Side-chain recognition between a minibinder and a pentatricopeptide repeat protein

A binder for this site on a pentatricopeptide repeat-containing protein from rosids had to match a chemically mixed surface. Helices and a connecting loop displayed aromatic, aliphatic and sulfur-containing side chains next to acidic and basic ones. On such a surface, a partner must shield nonpolar groups from water while accommodating the charges beside them.

The target sequence was: MTSRNLITWTAMISALGLHGYAHEALGRFREMELWGFKPDRMAFIAVLTACRHGGLVREGMELFERMRRSYGVEPEMDHYHCVVDLLAKDGHSREAEKMIASMPFPPDAIIWRSFLAGCMRQGTAKDQPVGHNKFG

The starting design, a helical minibinder of 77 residues, was: MTKEERKEVHKKLVKAARTVRRLVAKYPDFATFPEALRETIVGVSEAPDIKEKNKLIKKLKKQLKEAEKELKKKEKQ

Co-folded model of the target and the binder:
Amino acid sequence: MTSRNLITWTAMISALGLHGYAHEALGRFREMELWGFKPDRMAFIAVLTACRHGGLVREGMELFERMRRSYGVEPEMDHYHCVVDLLAKDGHSREAEKMIASMPFPPDAIIWRSFLAGCMRQGTAKDQPVGHNKFG
Amino acid sequence: MTKEERKEVHKKLVKAARTVRRLVAKYPDFATFPEALRETIVGVSEAPDIKEKNKLIKKLKKQLKEAEKELKKKEKQ
Repeated sequence: MTSRNLITWTAMISALGLHGYAHEALGRFREMELWGFKPDRMAFIAVLTACRHGGLVREGMELFERMRRSYGVEPEMDHYHCVVDLLAKDGHSREAEKMIASMPFPPDAIIWRSFLAGCMRQGTAKDQPVGHNKFG
Repeated sequence: MTKEERKEVHKKLVKAARTVRRLVAKYPDFATFPEALRETIVGVSEAPDIKEKNKLIKKLKKQLKEAEKELKKKEKQ
């Protein structure tokens, strides 16, 4: 299969995520993997962005780890934007801090805004573990 | 920026993030922290080089320290 086919899969995943079909975007990503396409940085941006918009915390974190460990795709600032926002928005401030600590480069303003917004929400609701608050 | 400089900037920012999380957990009023702090954070991302980034990170640490000091005073009231 050619790189054009990976580009087509990535575009479909992005479109699904943009329109709020996060579970479907994730399903298309897993189908792409099953067909033997090796996701690149853009494919991971598409699926992590979909997870972020859909609040799919467990799924997004699993994909982030698979990106690093299974595919050897080094996360970039855009990937960290997605996972920090995903964690912070859902009340996982301690996990967001740990993610920031694991970055191989300094956080930018977007990371800070996501983290701070999450902390502000937690100021009324306390810290929560990943997957604890399903109605969040 | 060199690799070592990036590591040092990162360490300082992690410490700042930890301080923010601690202050929000301990002081409910910190959750409405001032706009000047946010402006300093945005400034770090826009800084052109390591020298300016470090200057702004130092300013950020000072802002957080002053905020904690003021919150401690308010707590005693």

All structures and outcomes were computed rather than measured, with effects on binding judged from how the predicted interfaces scored.

In the starting model, binder helix 1 ran from target P106 past W112 and F115 to C119, also reaching target residues between S93 and A101. Binder helix 2 lay against target D108, A109, W112, L116 and M120. Each round introduced a mutation into the best design so far, called the reference, and compared the result with it.

1. V20A shortened a valine in binder helix 1 that had rested against target F115 and L116. Predicted binding was weaker, and the starting design remained the reference. The alanine only grazed L116, although binder R21 gained contact with F115. The valine's branched side chain had probably filled nonpolar space that a lone methyl group could not, and the new arginine contact apparently did not make up the loss.

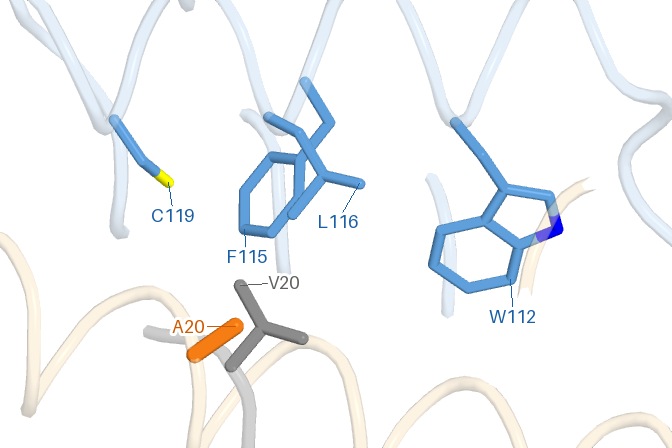
V20A is shown with target W112, F115, L116 and C119, with the old side chain in gray, the new one in orange and target residues in blue. Throughout, dashed lines are the polar contacts of just the one model drawn; the discussion ignores those that don't recur across predictions.

2. R18D reversed the charge of a helix 1 arginine that had lain against target E97 and formed a salt bridge with it. The variant was far less likely to bind, by the model, and was discarded. No reliable bound arrangement emerged, so the aspartate's contacts could not be assigned. Loss of the salt bridge was a plausible cause, perhaps aggravated by repulsion between the new carboxylate and that of E97.

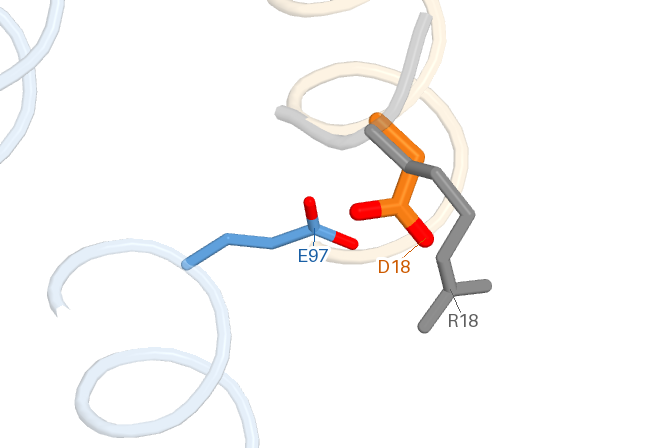
R18D is shown beside target E97, with the variant laid onto the earlier design's pose.

3. Y27A removed the aromatic ring from a binder loop residue that had made no consistent contact with the target. The mutation was predicted to be neutral and was not retained. Alanine likewise stayed clear of the interface, suggesting that the ring was needed neither for recognition nor for positioning the neighboring helices in the model.

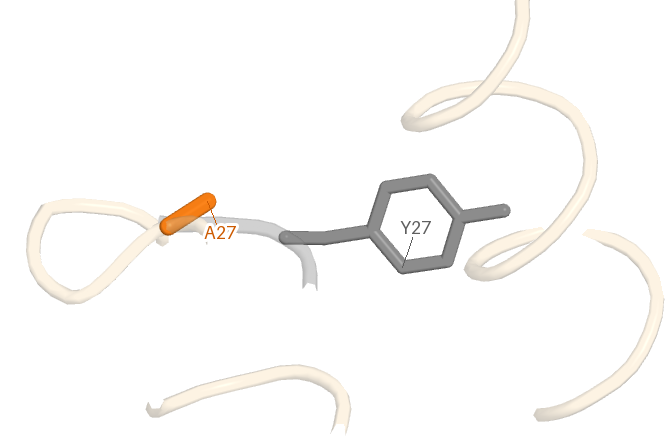
Y27A is shown with no target residue close enough to be drawn.

4. A17G took away a helix 1 methyl group that had sat against the rings of target W112 and F115. Predicted binding was much stronger, and this variant became the reference. Glycine made only glancing contact with those rings. Elsewhere, binder H10 lost its hydrogen bond to the backbone of target M103 and its packing against F105 and P106. These losses did not explain the gain, especially as glycine usually destabilizes a helix. One possibility was that the methyl group had crowded the aromatic surface and its removal let the helix settle more favorably.

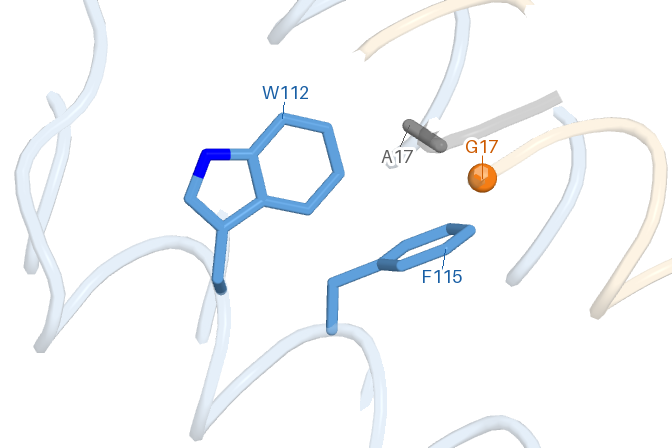
A17G is shown facing target W112 and F115.

5. P34F placed an aromatic side chain in binder helix 2, where proline had made no lasting contact with the target. The mutation was predicted to improve binding and was carried forward, making A17G/P34F the reference. The phenylalanine nestled against target L116 and M120, while M120 gained contact with binder V24 and lost it with binder F33. The ring probably helped by covering exposed nonpolar surface, since leucine and flexible methionine both pack well against aromatic groups. Removing proline's backbone constraint may also have contributed.

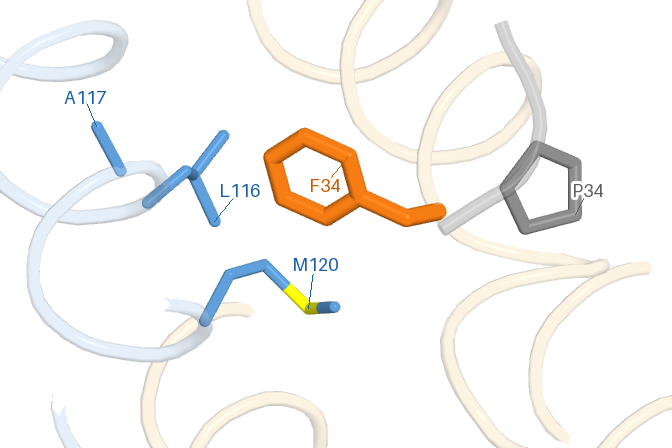
P34F is shown with target L116, A117 and M120.

6. A31I enlarged a helix 2 alanine that had only brushed target M120. Predicted binding was essentially unchanged, so the reference kept its alanine. Isoleucine did make fuller contact with M120. With binder V24 and F34 already against that methionine, further coverage may have had little to add.

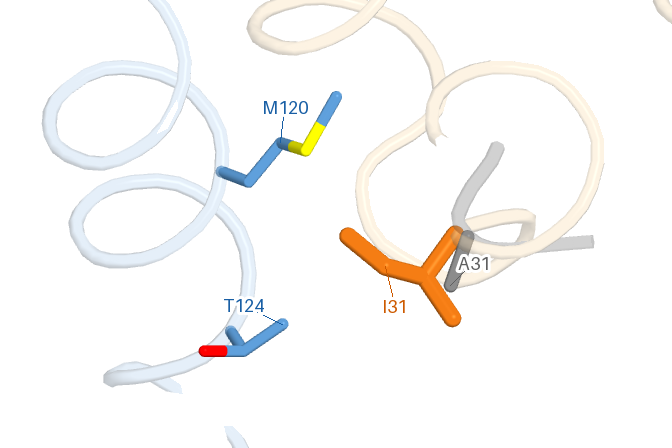
A31I is shown near target M120 and T124.

7. K58R exchanged one basic residue for another in binder helix 3, where the lysine had not steadily engaged the target. It was expected neither to help nor to hurt, and was not adopted. Arginine found no regular partner on the target either. Keeping the same charge outside the interface presumably left recognition undisturbed.

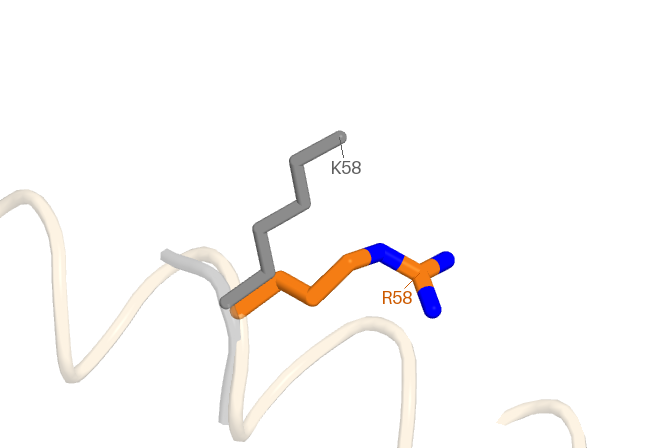
K58R is shown without target residues, none being near enough to draw.

8. R18P put proline in place of the helix 1 arginine that paired with target E97. The mutation was predicted to be strongly deleterious, and the reference stood. The model could not place this variant on the target with confidence. As with aspartate, the missing salt bridge offered a likely explanation. Proline also lacks the backbone amide hydrogen used in helical hydrogen bonding, so it may have distorted the helix as well, particularly next to G17.

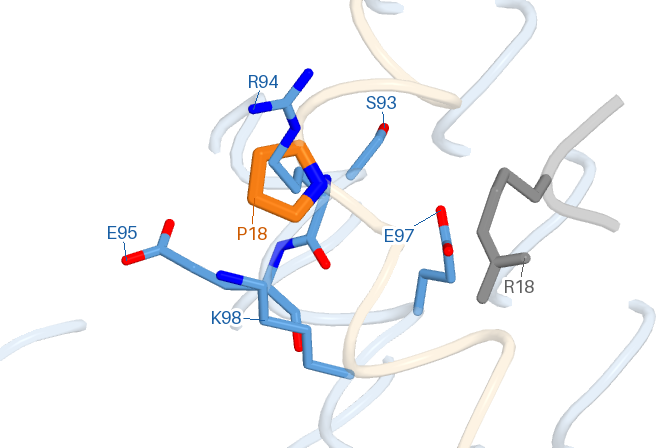
R18P is shown laid onto the earlier design's pose, with target S93, R94, E95, E97 and K98.

9. A25S added a hydroxyl group to a helix 1 alanine that had no persistent target contact. By the model, the variant was about as likely to bind as the reference, which stayed in place. Serine formed no stable interaction with the target. A small side chain, whether polar or nonpolar, seemed to be acceptable here.

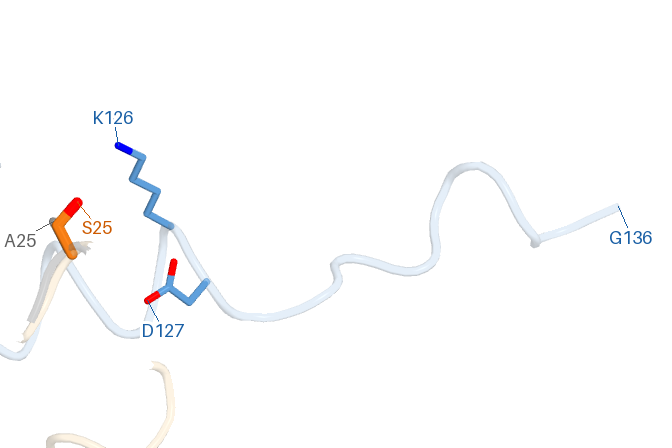
A25S is shown with target K126, D127 and G136.

10. R18H substituted an imidazole ring for the long, charged binder side chain that had reached target E97. This was predicted to impair binding severely, and arginine was kept. The modelled complex was too uncertain to define new contacts. Histidine can donate a hydrogen bond, but it is shorter than arginine and mostly uncharged at neutral pH. Polarity alone therefore appeared insufficient to replace the ion pair.

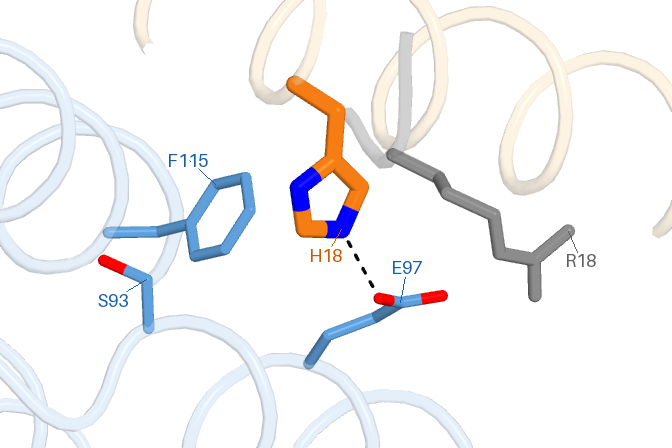
R18H is shown with target S93, E97 and F115.

11. R21Q removed the charge from another helix 1 arginine. In the reference, it had touched target S93, R94 and C119 and formed a salt bridge with E97, while lying close to the positive charge of R94. Predicted binding was far weaker, and the mutation was dropped. No dependable binding geometry was found for the glutamine variant. Any relief of repulsion from R94 was apparently outweighed by losing the salt bridge, the packing of the longer side chain, or both. Binder R18, though still present, did not compensate.

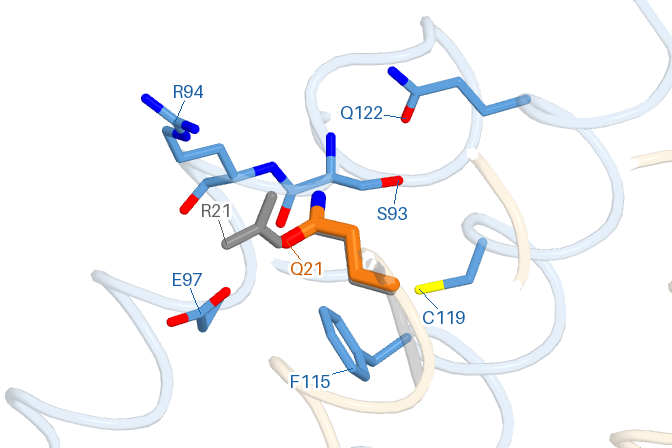
R21Q is shown laid onto the earlier design's pose, with target S93, R94, E97, F115, C119 and Q122.

12. R38S replaced a helix 2 arginine that had leaned on target L116 with a small polar residue. The predicted effect was neutral, leaving the reference as it was. Serine scarcely reached L116. This arginine had formed no salt bridge with the target, and its packing was probably dispensable because binder V20, F34 and I41 also covered the leucine.

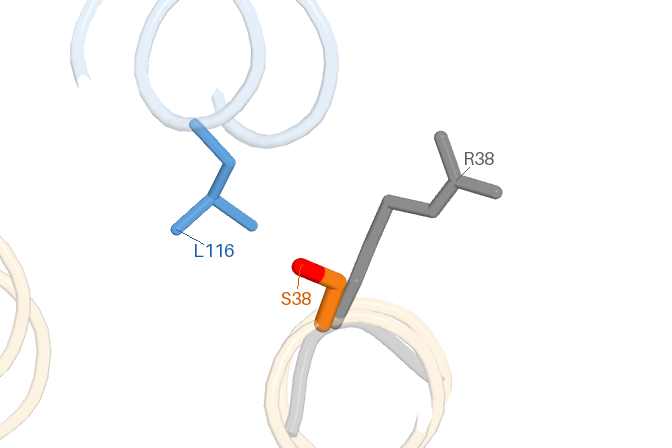
R38S is shown beside target L116.

13. L13W introduced an indole ring into helix 1, where leucine had packed against target W112. The mutation was expected to hurt considerably and was set aside. The tryptophan kept contact with W112 and also reached target P107, while binder R38 came close to the like charge of target R113. The larger ring may have fitted less well than leucine and shifted the binder toward that unfavorable pairing, despite touching more of the target.

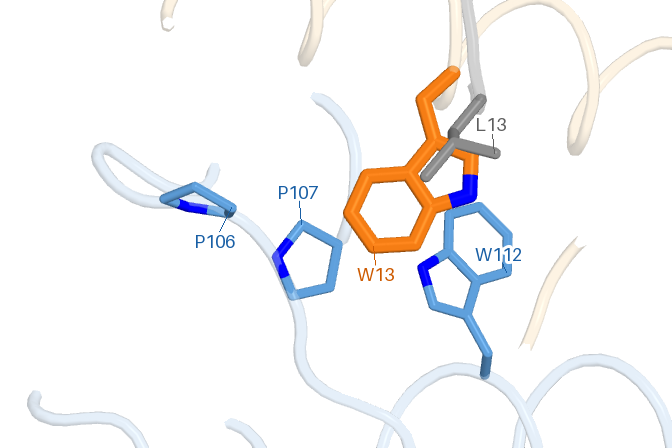
L13W is shown with target P106, P107 and W112.

14. H10W enlarged a helix 1 histidine that had hydrogen-bonded to the backbone of target I100 and rested against M103 and P107. The model made this variant much less likely to bind, so histidine stayed. Tryptophan lay along target loop residues P104, F105, P106 and P107, without the hydrogen bond. Binder S45 gained contact with target A109, whereas binder V24 lost contact with M120. Packing along the loop seemed a poor substitute for a well-directed polar bond, and the distant changes suggested that the bulkier ring had altered how the binder sat.

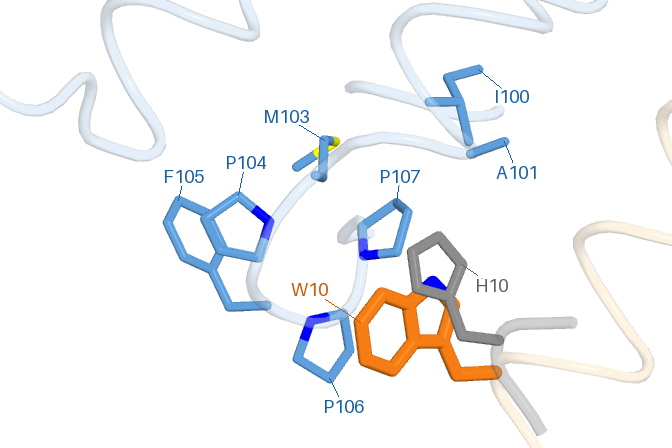
H10W is shown with target I100, A101 and the loop from M103 to P107.

15. L13V shortened the binder leucine that had lain against target W112. A large weakening of binding was predicted, and the reference was retained. Valine still touched W112, but binder H10 lost its packing against target M103. These modest contact changes did not fully explain the size of the effect. Valine branches closer to the backbone and favors helices less than leucine does. Together with L13W, the result suggested a need for leucine's particular reach and shape as well as its hydrophobicity.

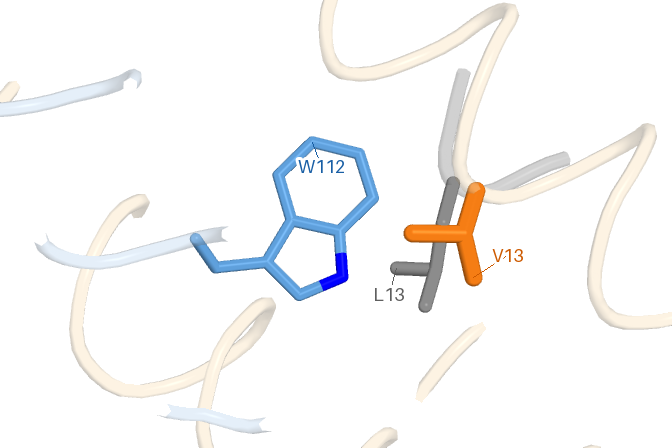
L13V is shown against target W112.

16. V42W put a large aromatic group in helix 2, where valine had contacted target R113. It was predicted to be highly deleterious and was not carried forward. The tryptophan settled against target A109 instead, and binder E46 lost its contact with that alanine. Binder H10 gained contact with target P106, and binder R38 approached the positive charge of R113. The indole was probably too bulky for the valine's place, and the resulting rearrangement may have introduced repulsion like that proposed for L13W.

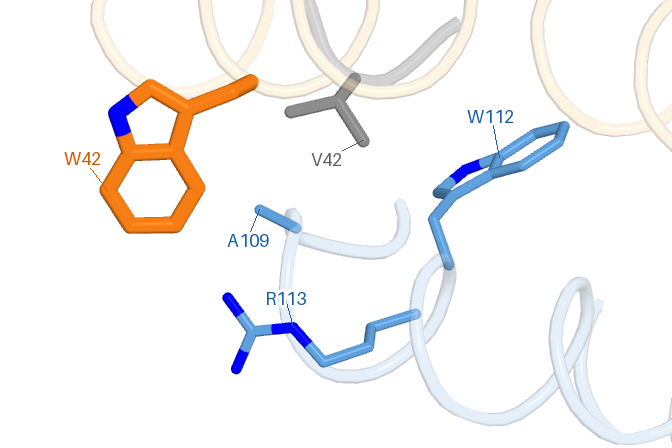
V42W is shown with target A109, W112 and R113.

17. R18L exchanged the binder arginine salt-bridged to target E97 for a nonpolar residue well suited to helices. Predicted binding was much weaker, and the reference was unchanged. The variant had no trustworthy placement from which to read contacts. Because leucine fared poorly along with aspartate, proline and histidine, helix disruption alone was an unlikely explanation. What all of them lacked was a long, positively charged side chain able to pair with E97.

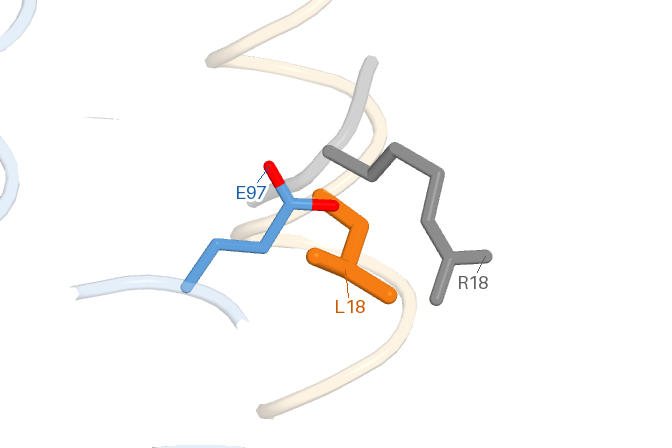
R18L is shown beside target E97.

The best design overall carried A17G/P34F. Its predicted interface was confident, and by the model it was far more likely to bind than the starting design.

Its sequence was: MTKEERKEVHKKLVKAGRTVRRLVAKYPDFATFFEALRETIVGVSEAPDIKEKNKLIKKLKKQLKEAEKELKKKEKQ

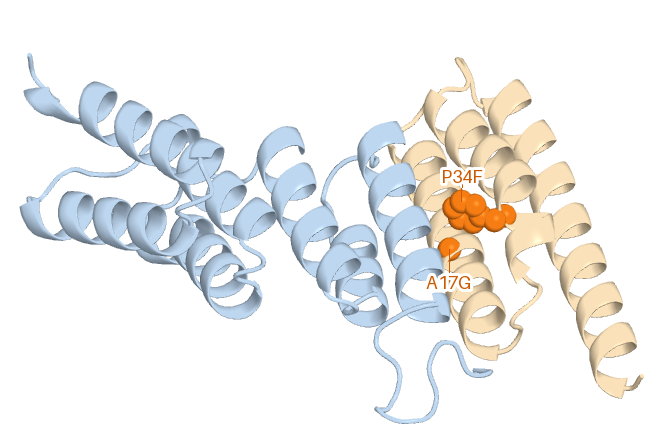
The whole final complex is shown with the target in pale blue, the binder in pale orange and the side chains that differ from the start as orange spheres.

For this target, the predictions favored arginine at both binder positions 18 and 21, paired with target E97. Every replacement tried at either position was predicted to be strongly deleterious, although none preserved a full positive charge. Along the same helix, they favored histidine at 10 for its hydrogen bond to the backbone of target I100, leucine at 13 against W112, glycine over alanine at 17 opposite W112 and F115, and valine over alanine at 20 against L116. On helix 2, they favored phenylalanine at 34 to cover target L116 and M120, and a compact valine at 42 beside R113. Binder V14, V24, F30 and I41 also supplied nonpolar packing in the final model, but their importance was not tested.

The changes to avoid, by the model, were removing either charge that faced target E97, shortening binder L13 or V20, and placing tryptophan at binder positions 10, 13 or 42. The mutations tried at binder positions 25, 27, 31, 38 and 58 made little predicted difference. Overall, the predictions favored matched charges and side chains sized to their surroundings, and added contact alone was no sure sign of a better design.